# A nanobody against ribosome-binding factor A

How does a binder hold on to a surface where charged and hydrophobic groups sit side by side? That was the problem posed by this site on ribosome-binding factor A. A short loop presented a serine, an aspartate and backbone groups, while the helices around it mixed lysines, arginines and a glutamate with nonpolar side chains. Covering the nonpolar parts of such a surface can strip water from their polar neighbours, which then need new partners.

All the structures and binding effects described here were predicted by computation, and none was measured in a laboratory.

The target sequence was: MNPRRTQQIANRIQMLVSEILQREISDPRLNTLVVNRVELARDGSFARVYVSSYQTDIDADDVQKVLKKASGFIRKNLAGKLDMRIVPALRFQWDNSVKEGEEILSAIRKLNAEES

The starting nanobody was: QVQLVESGGGSVQAGGSLRLSCVASGDTDSLYIMGWFRQAPGKEREGVAALLPDSRTTYYADSVKGRFTVSLDNAKNTVYLQMNSLKPEDTALYYCAAKPDPSPHVLRPEEYAYWGQGTQVTVSA

Co-folded model of the target and the binder:
Amino acid sequence: MNPRRTQQIANRIQMLVSEILQREISDPRLNTLVVNRVELARDGSFARVYVSSYQTDIDADDVQKVLKKASGFIRKNLAGKLDMRIVPALRFQWDNSVKEGEEILSAIRKLNAEES
Amino acid sequence: QVQLVESGGGSVQAGGSLRLSCVASGDTDSLYIMGWFRQAPGKEREGVAALLPDSRTTYYADSVKGRFTVSLDNAKNTVYLQMNSLKPEDTALYYCAAKPDPSPHVLRPEEYAYWGQGTQVTVSA
């Protein structure tokens, strides 16, 4: 899939997942999340969805566990709205980009395979 | 498959308290939300309270807020409904229910997949 199409689909997924979280989810740990960006695999097999919250007391580890449990429901809703033959699997990740320290950057370098 | 069994119902005078229990068994790891519902004679089943087992998030009908508390004992797979300051209008058959997804409308009975048999609560004036 070419880079332009990949980016167009990623932008649409960002918009649709944001809508699903806000309107189709009852869990306040999830329906207050912000979708910051989406990275779609070149073959369209999965999408990494980066999320954060403006709520200061939210537990990121708890939210990630709940997102994993809810991911099938979110993907099912996405499939009903996304105009594609194959709907990507969703991999949610807490967006630490503002709060990332040197230790996180060092660990990411060692684990470089997650981005490919 | 999930099975739900309620207990703790009974008769009490107005102003009294009762604690209902719901024991879940089977594929309980698949459950997202558990709830309590009630049905008075001649009325439709209505939502009372709901709880997300993986967190401390709870939901209450306006008519029971401040009087009822839902809680979970993960070690026993048991959801409780503590009912304080009971009123005659709380008289109903109380049901435990569960659903496997985070869809909205957590106090709507039609959203729930699994149901217990019910336990009777009677509050006399």
């Amino acid at each position: 899939m070419n880079p332009r199409r990949t980016q167009q689909i990623a932008n649409r997924i960002q918009m649709l997942v944001s809508e699903i979280l806000q309107r189709e989810i009852s869990d306040p740990r999830l329906n207050t999340l912000v979708v910051n960006r989406v990275e779609l695999a070149r073959d369209g097999s999965f999408a990494r969805v980066y999320v954060s919250s403006y709520q200061t007391d939210i537990d990121a580890d708890d939210v990630q566990k709940v997102l994993k449990k809810a991911s099938g429901f979110i993907r099912k809703n996405l499939a009903g709205k996304l105009d594609m033959r194959i709907v990507p699997a969703l991999r949610f990740q807490w967006d630490n980009s503002v709060k990332e320290g040197e230790e996180i950057l060092s660990a990411i370098r060692k684990l470089n395979a997650e981005e490919s | 498959q999930v099975q739900l069994v309620e207990s703790g119902g009974g008769s009490v005078q107005a102003g009294g308290s009762l604690r209902l229990s719901c024991v879940a068994s089977g594929d309980t790891d698949s459950l997202y939300i558990m709830g309590w519902f009630r049905q008075a004679p001649g009325k439709e089943r209505e939502g009372v309270a709901a709880l997300l087992p993986d967190s401390r998030t709870t939901y209450y009908a306006d008519s029971v807020k401040g009087r009822f508390t839902v809680s979970l004992d993960n070690a026993k797979n048991t959801v409780y409904l503590q009912m304080n300051s009971l009123k005659p209008e709380d008289t109903a058959l109380y049901y435990c229910a569960a659903k496997p997804d985070p869809s909205p409308h957590v106090l709507r009975p039609e959203e729930y997949a699994y149901w217990g048999q019910g336990t009777q609560v009677t509050v006399s004036a």

Residues are numbered sequentially along each chain, without an antibody numbering scheme. Every edit was made in the binder, and each variant was built on and compared with the best design so far, which we will call the parent sequence.

## Leu52 to Gln and Tyr59 to Ser

Swapped into the starting design, Leu52 to Gln and Tyr59 to Ser impaired predicted binding. In CDR2, Leu52 had rested against the target's Asp27, and Tyr59 had hydrogen-bonded to the backbone of target Ser26. A serine probably could not reach as far, but the variant had no reliable pose, and we cannot separate the two edits.

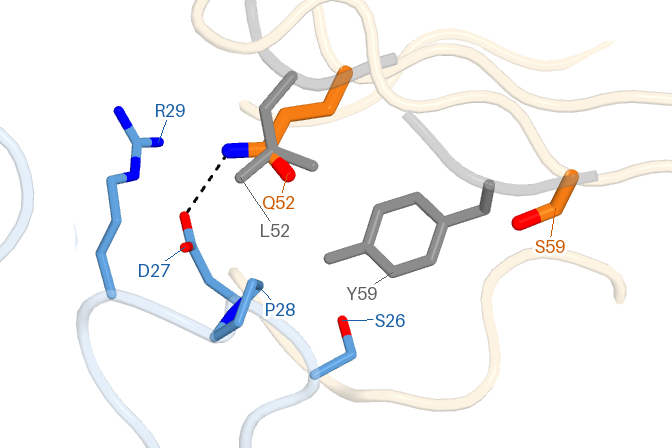
Leu52 to Gln and Tyr59 to Ser near target Ser26 through Arg29, with old side chains gray, new ones orange and target residues blue. Only one of the repeated predictions is pictured each time, with dashes for its possible hydrogen bonds; a bond that most other predictions lack is treated as absent in the text.

## Ser103 to Pro and Ala113 to Asp

Consider Ser103 to Pro with Ala113 to Asp, both in CDR3. Relative to the parent sequence, predicted affinity was lowered. Ser103 had touched target Phe73 and made a backbone hydrogen bond to target Ser26, whereas Ala113 had no consistent contact. Proline may have distorted the loop, although the new contacts could not be established.

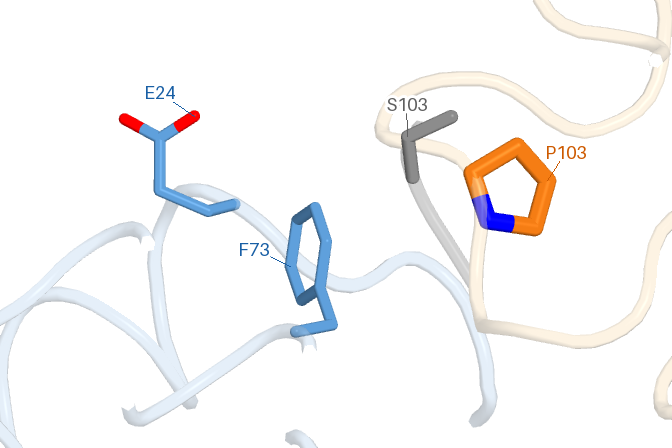
Ser103 to Pro, with target Glu24 and Phe73.

## Tyr59 to Ser and Ser103 to Ala

In modelled binding, the variant with Tyr59 to Ser and Ser103 to Ala was impaired. Both original residues had hydrogen-bonded to target Ser26, so the hold on that loop may have loosened. The placement was too uncertain to confirm this, and the starting design remained the parent sequence.

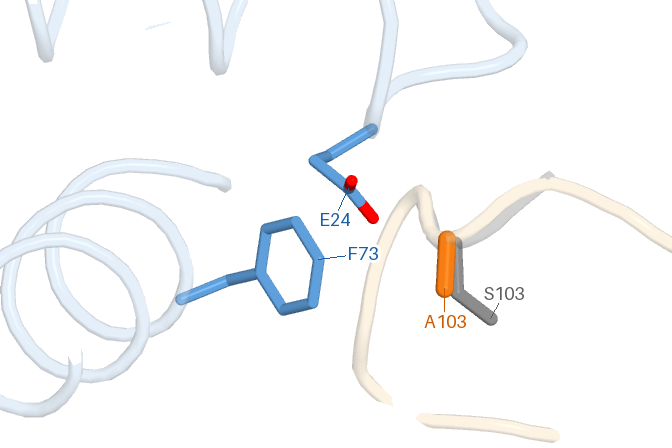
Ser103 to Ala, with target Glu24 and Phe73.

## Thr57 to Phe

As a result of Thr57 to Phe, predicted affinity increased. This CDR2 threonine had only grazed target Pro28, while phenylalanine lay against both Pro28 and Arg29. A proline ring and an arginine side chain offer good surfaces for an aromatic ring, which plausibly explains the gain.

Nearby, binder Asp54 lost its salt bridge with target Lys69 and came close to the like-charged target Asp62, which paired with binder Arg56. This variant became the parent sequence.

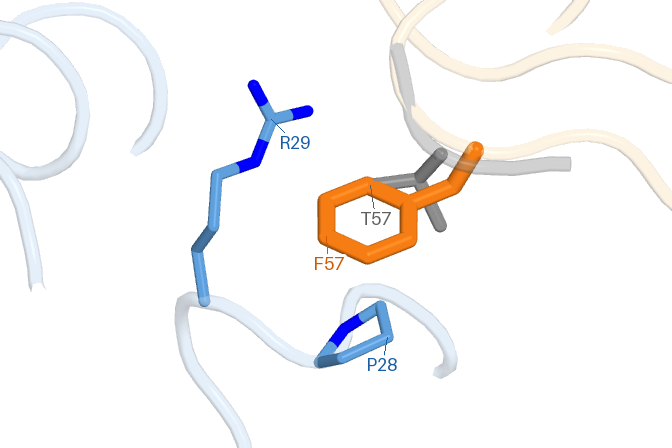
Thr57 to Phe, with target Pro28 and Arg29.

## Asp101 to Glu

The Asp101 to Glu variant was expected to bind far less avidly than the parent sequence. Asp101, in CDR3, had leaned on target Phe73. Glutamate kept the charge and added just one methylene, and with no trustworthy pose, the contacts did not explain so large a loss.

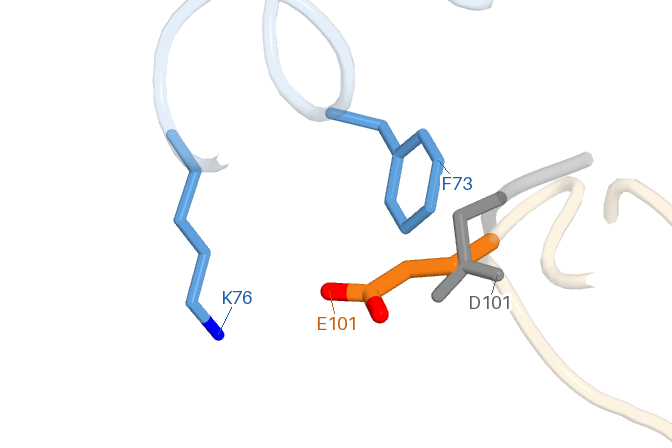
Asp101 to Glu, with target Phe73 and Lys76.

## Arg56 to Tyr and Pro102 to Val

Introduced together, Arg56 to Tyr and Pro102 to Val severely impaired computed binding. Arg56, in CDR2, had formed a salt bridge with target Asp62, though it also sat near the positive target Arg29. Pro102, in CDR3, had nestled among target Ile25, Ala70 and Phe73, its backbone bonding to Ser26. Losing either the charge pair or the rigid ring could have mattered, but no dependable complex emerged.

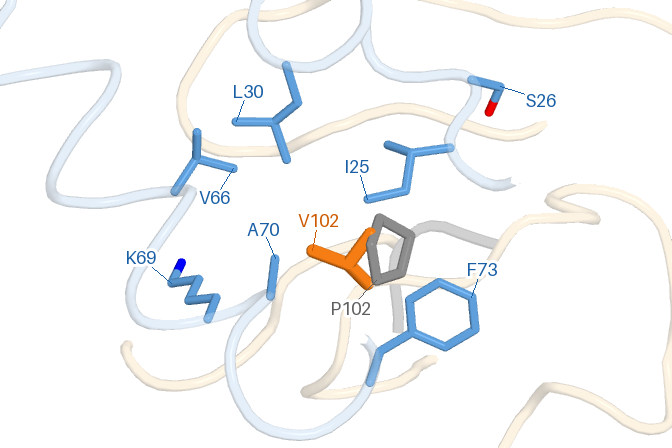
Pro102 to Val, with target residues including Ile25, Ser26, Ala70 and Phe73.

## Leu52 to Tyr

Now take Leu52 to Tyr. Relative to the parent sequence, predicted affinity was lowered. Leucine had contacted target Asp27, and the tyrosine variant could not be placed with confidence, so the cause remained open.

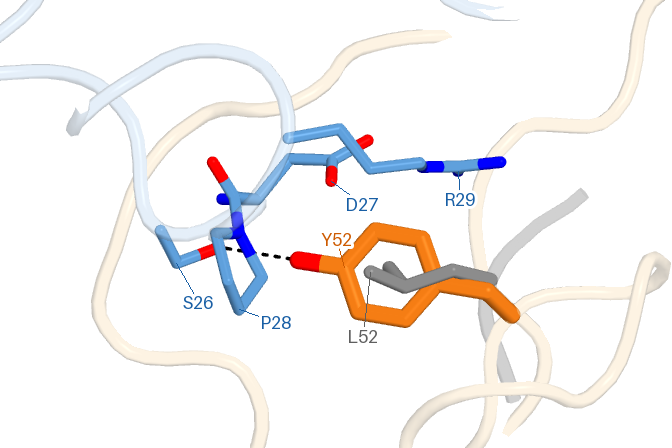
Leu52 to Tyr, with target Ser26, Asp27, Pro28 and Arg29.

## Phe57 to Tyr and Pro104 to Lys

In predicted binding, the variant with Phe57 to Tyr and Pro104 to Lys was improved. Tyr57 kept the aromatic contact with target Pro28 and Arg29. In CDR3, Lys104 lay against target Glu24 as proline had, and added a hydrogen bond between their backbones. Notice that proline has no amide hydrogen to donate, so the benefit may have come from the main chain, although neither edit was tested alone.

The salt bridge from binder Arg56 to target Asp62 disappeared. Both edits were carried forward.

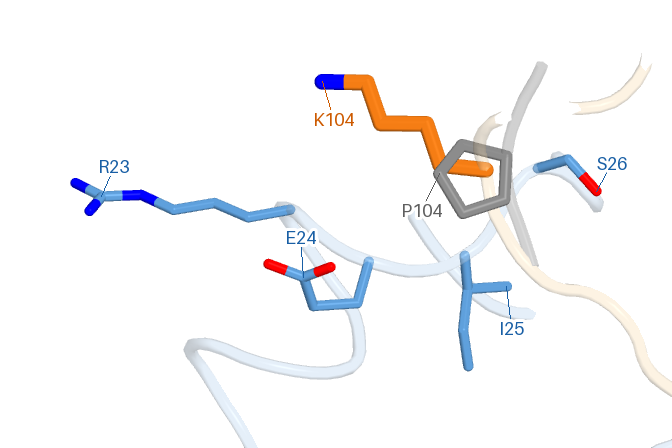
Pro104 to Lys, with target Arg23, Glu24, Ile25 and Ser26.

## Leu52 to Tyr and Asp101 to Glu

With Leu52 to Tyr and Asp101 to Glu together, computed affinity increased. Tyr52 kept leucine's contact with target Asp27 and added hydrogen bonds to Ser26 and the Asp27 backbone. Glu101 stayed against target Phe73 and reached Lys76 to form a salt bridge. Target Ser26 also changed partners, losing its bonds to binder Tyr59 and Pro102 and gaining a main-chain bond with binder Ser103.

Each edit alone had lowered predicted binding, but that was before Tyr57 and Lys104 were present. They may have needed each other, the new background, or both. This variant became the parent sequence.

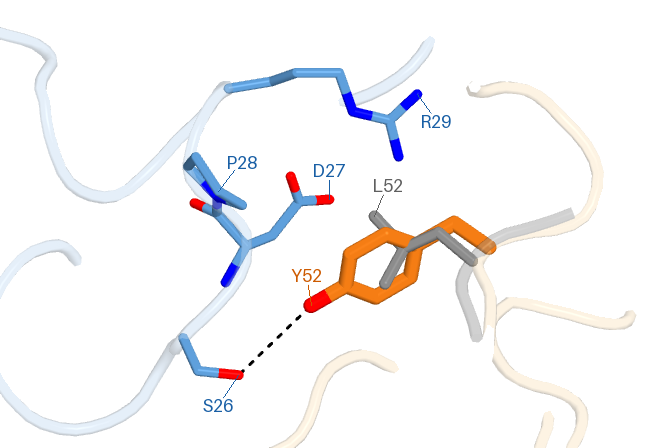
Leu52 to Tyr, with target Ser26 through Arg29.

## Leu31 to Trp and Val106 to Thr

The variant with Leu31 to Trp and Val106 to Thr was predicted to bind far less avidly than the parent sequence. Leu31, in CDR1, had made a backbone hydrogen bond to target Lys69, and Val106, in CDR3, had just brushed target Ser26. No clear binding arrangement was found. Since neither side chain had much contact with the target, the edits may have disturbed the binder's own loops.

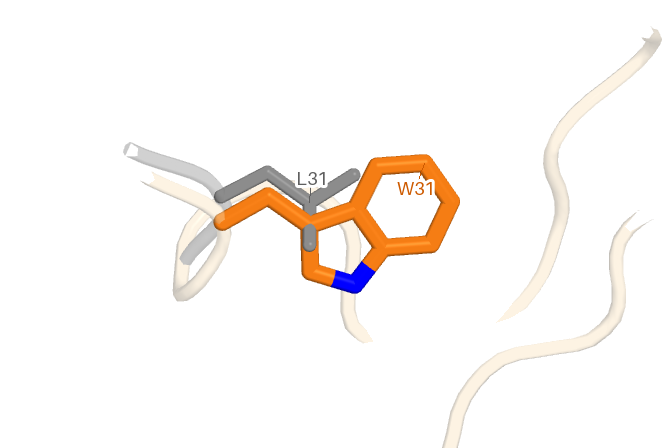
Leu31 to Trp, with no target residue close enough to be drawn.

## Val106 to Pro

Swapped into the parent sequence, Val106 to Pro impaired modelled binding. Yet proline sat more fully against target Ser26, binder Tyr59 regained its bond to that residue's backbone, and binder Lys104 formed a salt bridge with target Glu24. Against these gains, binder Tyr32 lost contact with target Ala70. That loss or loop strain may have counted for more, but the contacts gave no clear answer.

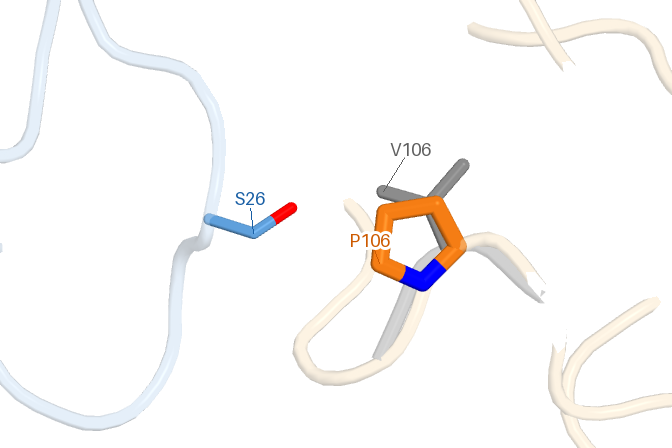
Val106 to Pro, with target Ser26.

## Tyr52 to Phe and Tyr57 to Ser

Consider Tyr52 to Phe with Tyr57 to Ser. Predicted affinity fell far below that of the parent sequence. Phe52 still touched target Asp27 but, lacking the hydroxyl, lost the hydrogen bonds to the target loop. Ser57 gave up the packing against target Pro28 and Arg29. Either loss could have been costly. Once again, binder Lys104 paired with target Glu24 while binder Tyr32 left target Ala70.

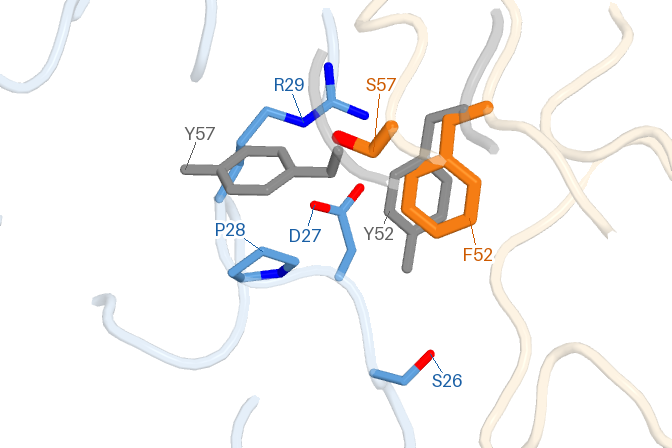
Tyr52 to Phe and Tyr57 to Ser, with target Ser26 through Arg29.

## Pro102 to Phe

In computed binding, the Pro102 to Phe variant was greatly impaired. Phenylalanine kept proline's contacts with target Ile25, Ala70 and Phe73 and added Lys69. However, binder Asp29 and Leu31 lost their backbone hydrogen bonds to that lysine, binder Tyr32 no longer packed against target Asp27, and binder Asp54 approached the negative target Asp62. Although binder Tyr52 gained some packing, the larger ring seems to have been accommodated at the expense of CDR1.

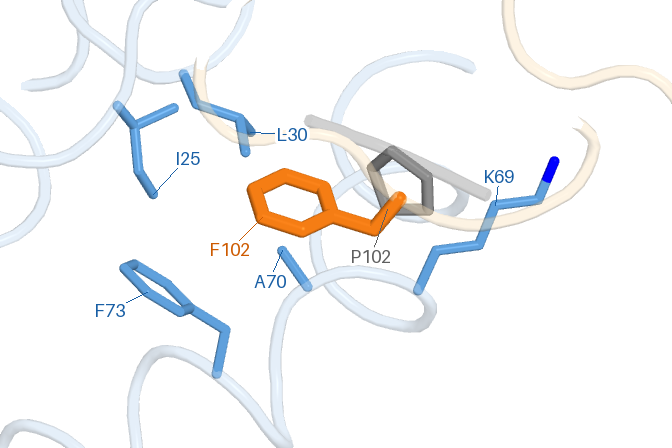
Pro102 to Phe, with the old binder laid onto the new pose beside target Ile25, Lys69, Ala70 and Phe73.

## Leu31 to His and Tyr52 to His

As a result of Leu31 to His and Tyr52 to His, predicted affinity decreased sharply. Leu31 had bonded through its backbone to target Lys69, and Tyr52 had bonded to target Ser26 and Asp27. Histidine may be too short to stand in for tyrosine, but the pose was unresolved and the CDR1 edit could also have contributed.

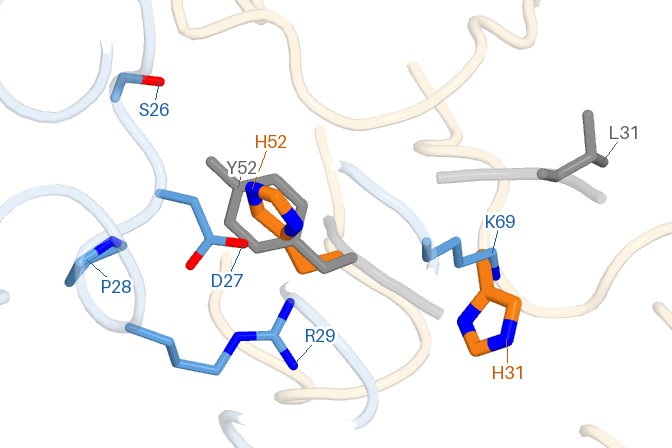
Tyr52 to His and Leu31 to His, with the variant laid onto the earlier design's pose beside target Ser26 through Arg29 and Lys69.

## Tyr57 to Asp and Pro102 to Tyr

The variant with Tyr57 to Asp and Pro102 to Tyr was expected to bind far less avidly than the parent sequence. One edit removed the ring covering target Pro28 and Arg29, and the other put bulk where proline had fitted against target Ile25, Ala70 and Phe73. Both were plausible costs, though there was no convincing complex in which to check them.

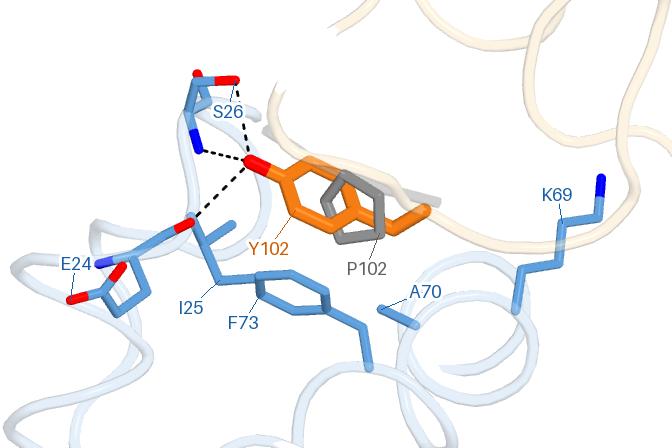
Pro102 to Tyr, with target residues including Ile25, Lys69, Ala70 and Phe73.

## Glu101 to Thr

Placed in the parent sequence, Glu101 to Thr did not appreciably alter predicted binding. Threonine kept the contact with target Phe73 and lost the salt bridge to Lys76, while binder Tyr59 regained its bond to the target Ser26 backbone. The salt bridge may have been worth little, or the recovered bond may have offset it. The edit was not kept.

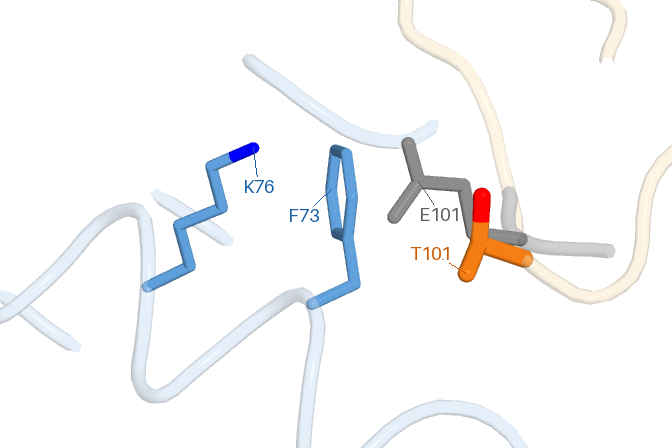
Glu101 to Thr, with target Phe73 and Lys76.

## What the target wants from a binder

The best design carried Leu52 to Tyr, Thr57 to Tyr, Asp101 to Glu and Pro104 to Lys. It was predicted to bind far better than the start, with a confidently modelled interface.

Its sequence was: QVQLVESGGGSVQAGGSLRLSCVASGDTDSLYIMGWFRQAPGKEREGVAALYPDSRYTYYADSVKGRFTVSLDNAKNTVYLQMNSLKPEDTALYYCAAKPEPSKHVLRPEEYAYWGQGTQVTVSA

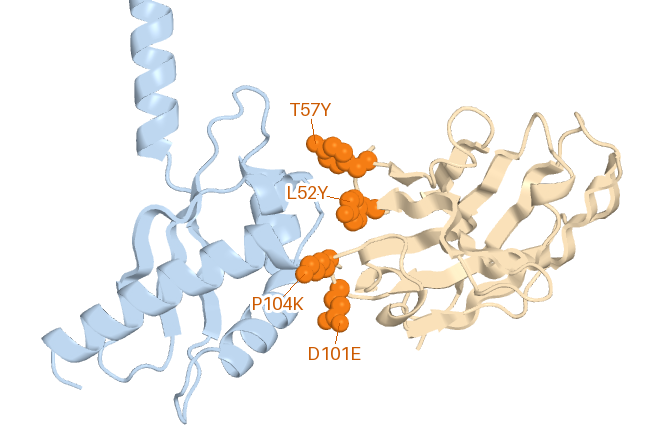
The whole final complex, with the target pale blue, the binder pale orange and the side chains that differ from the start as orange spheres.

In the binder's CDR2, the predictions favored an aromatic ring at position 57, over target Pro28 and Arg29. They also favored tyrosine at 52, bonding to target Ser26 and Asp27, though only in company with the other retained edits. Binder Asp54 supplied a counter-charge for target Arg29.

In CDR3, they favored compact proline at 102, against target Ile25, Ala70 and Phe73, followed by serine at 103 and lysine at 104, whose backbones paired with target Ser26 and Glu24. Position 101 accepted glutamate or threonine beside target Phe73. In CDR1, they favored preserving the backbone bonds from Asp29 and Leu31 to target Lys69, along with Tyr32, which spanned target Asp27, Val66, Lys69 and Ala70.

The predictions argued against a bulky ring at binder position 102 and proline at 106. Less directly, since these came in paired edits, they also disfavored small polar residues at 57 and replacements of Leu31, Tyr59 or Ser103. Extra contacts alone were no guarantee of better predicted binding, particularly when CDR1 lost some of its own.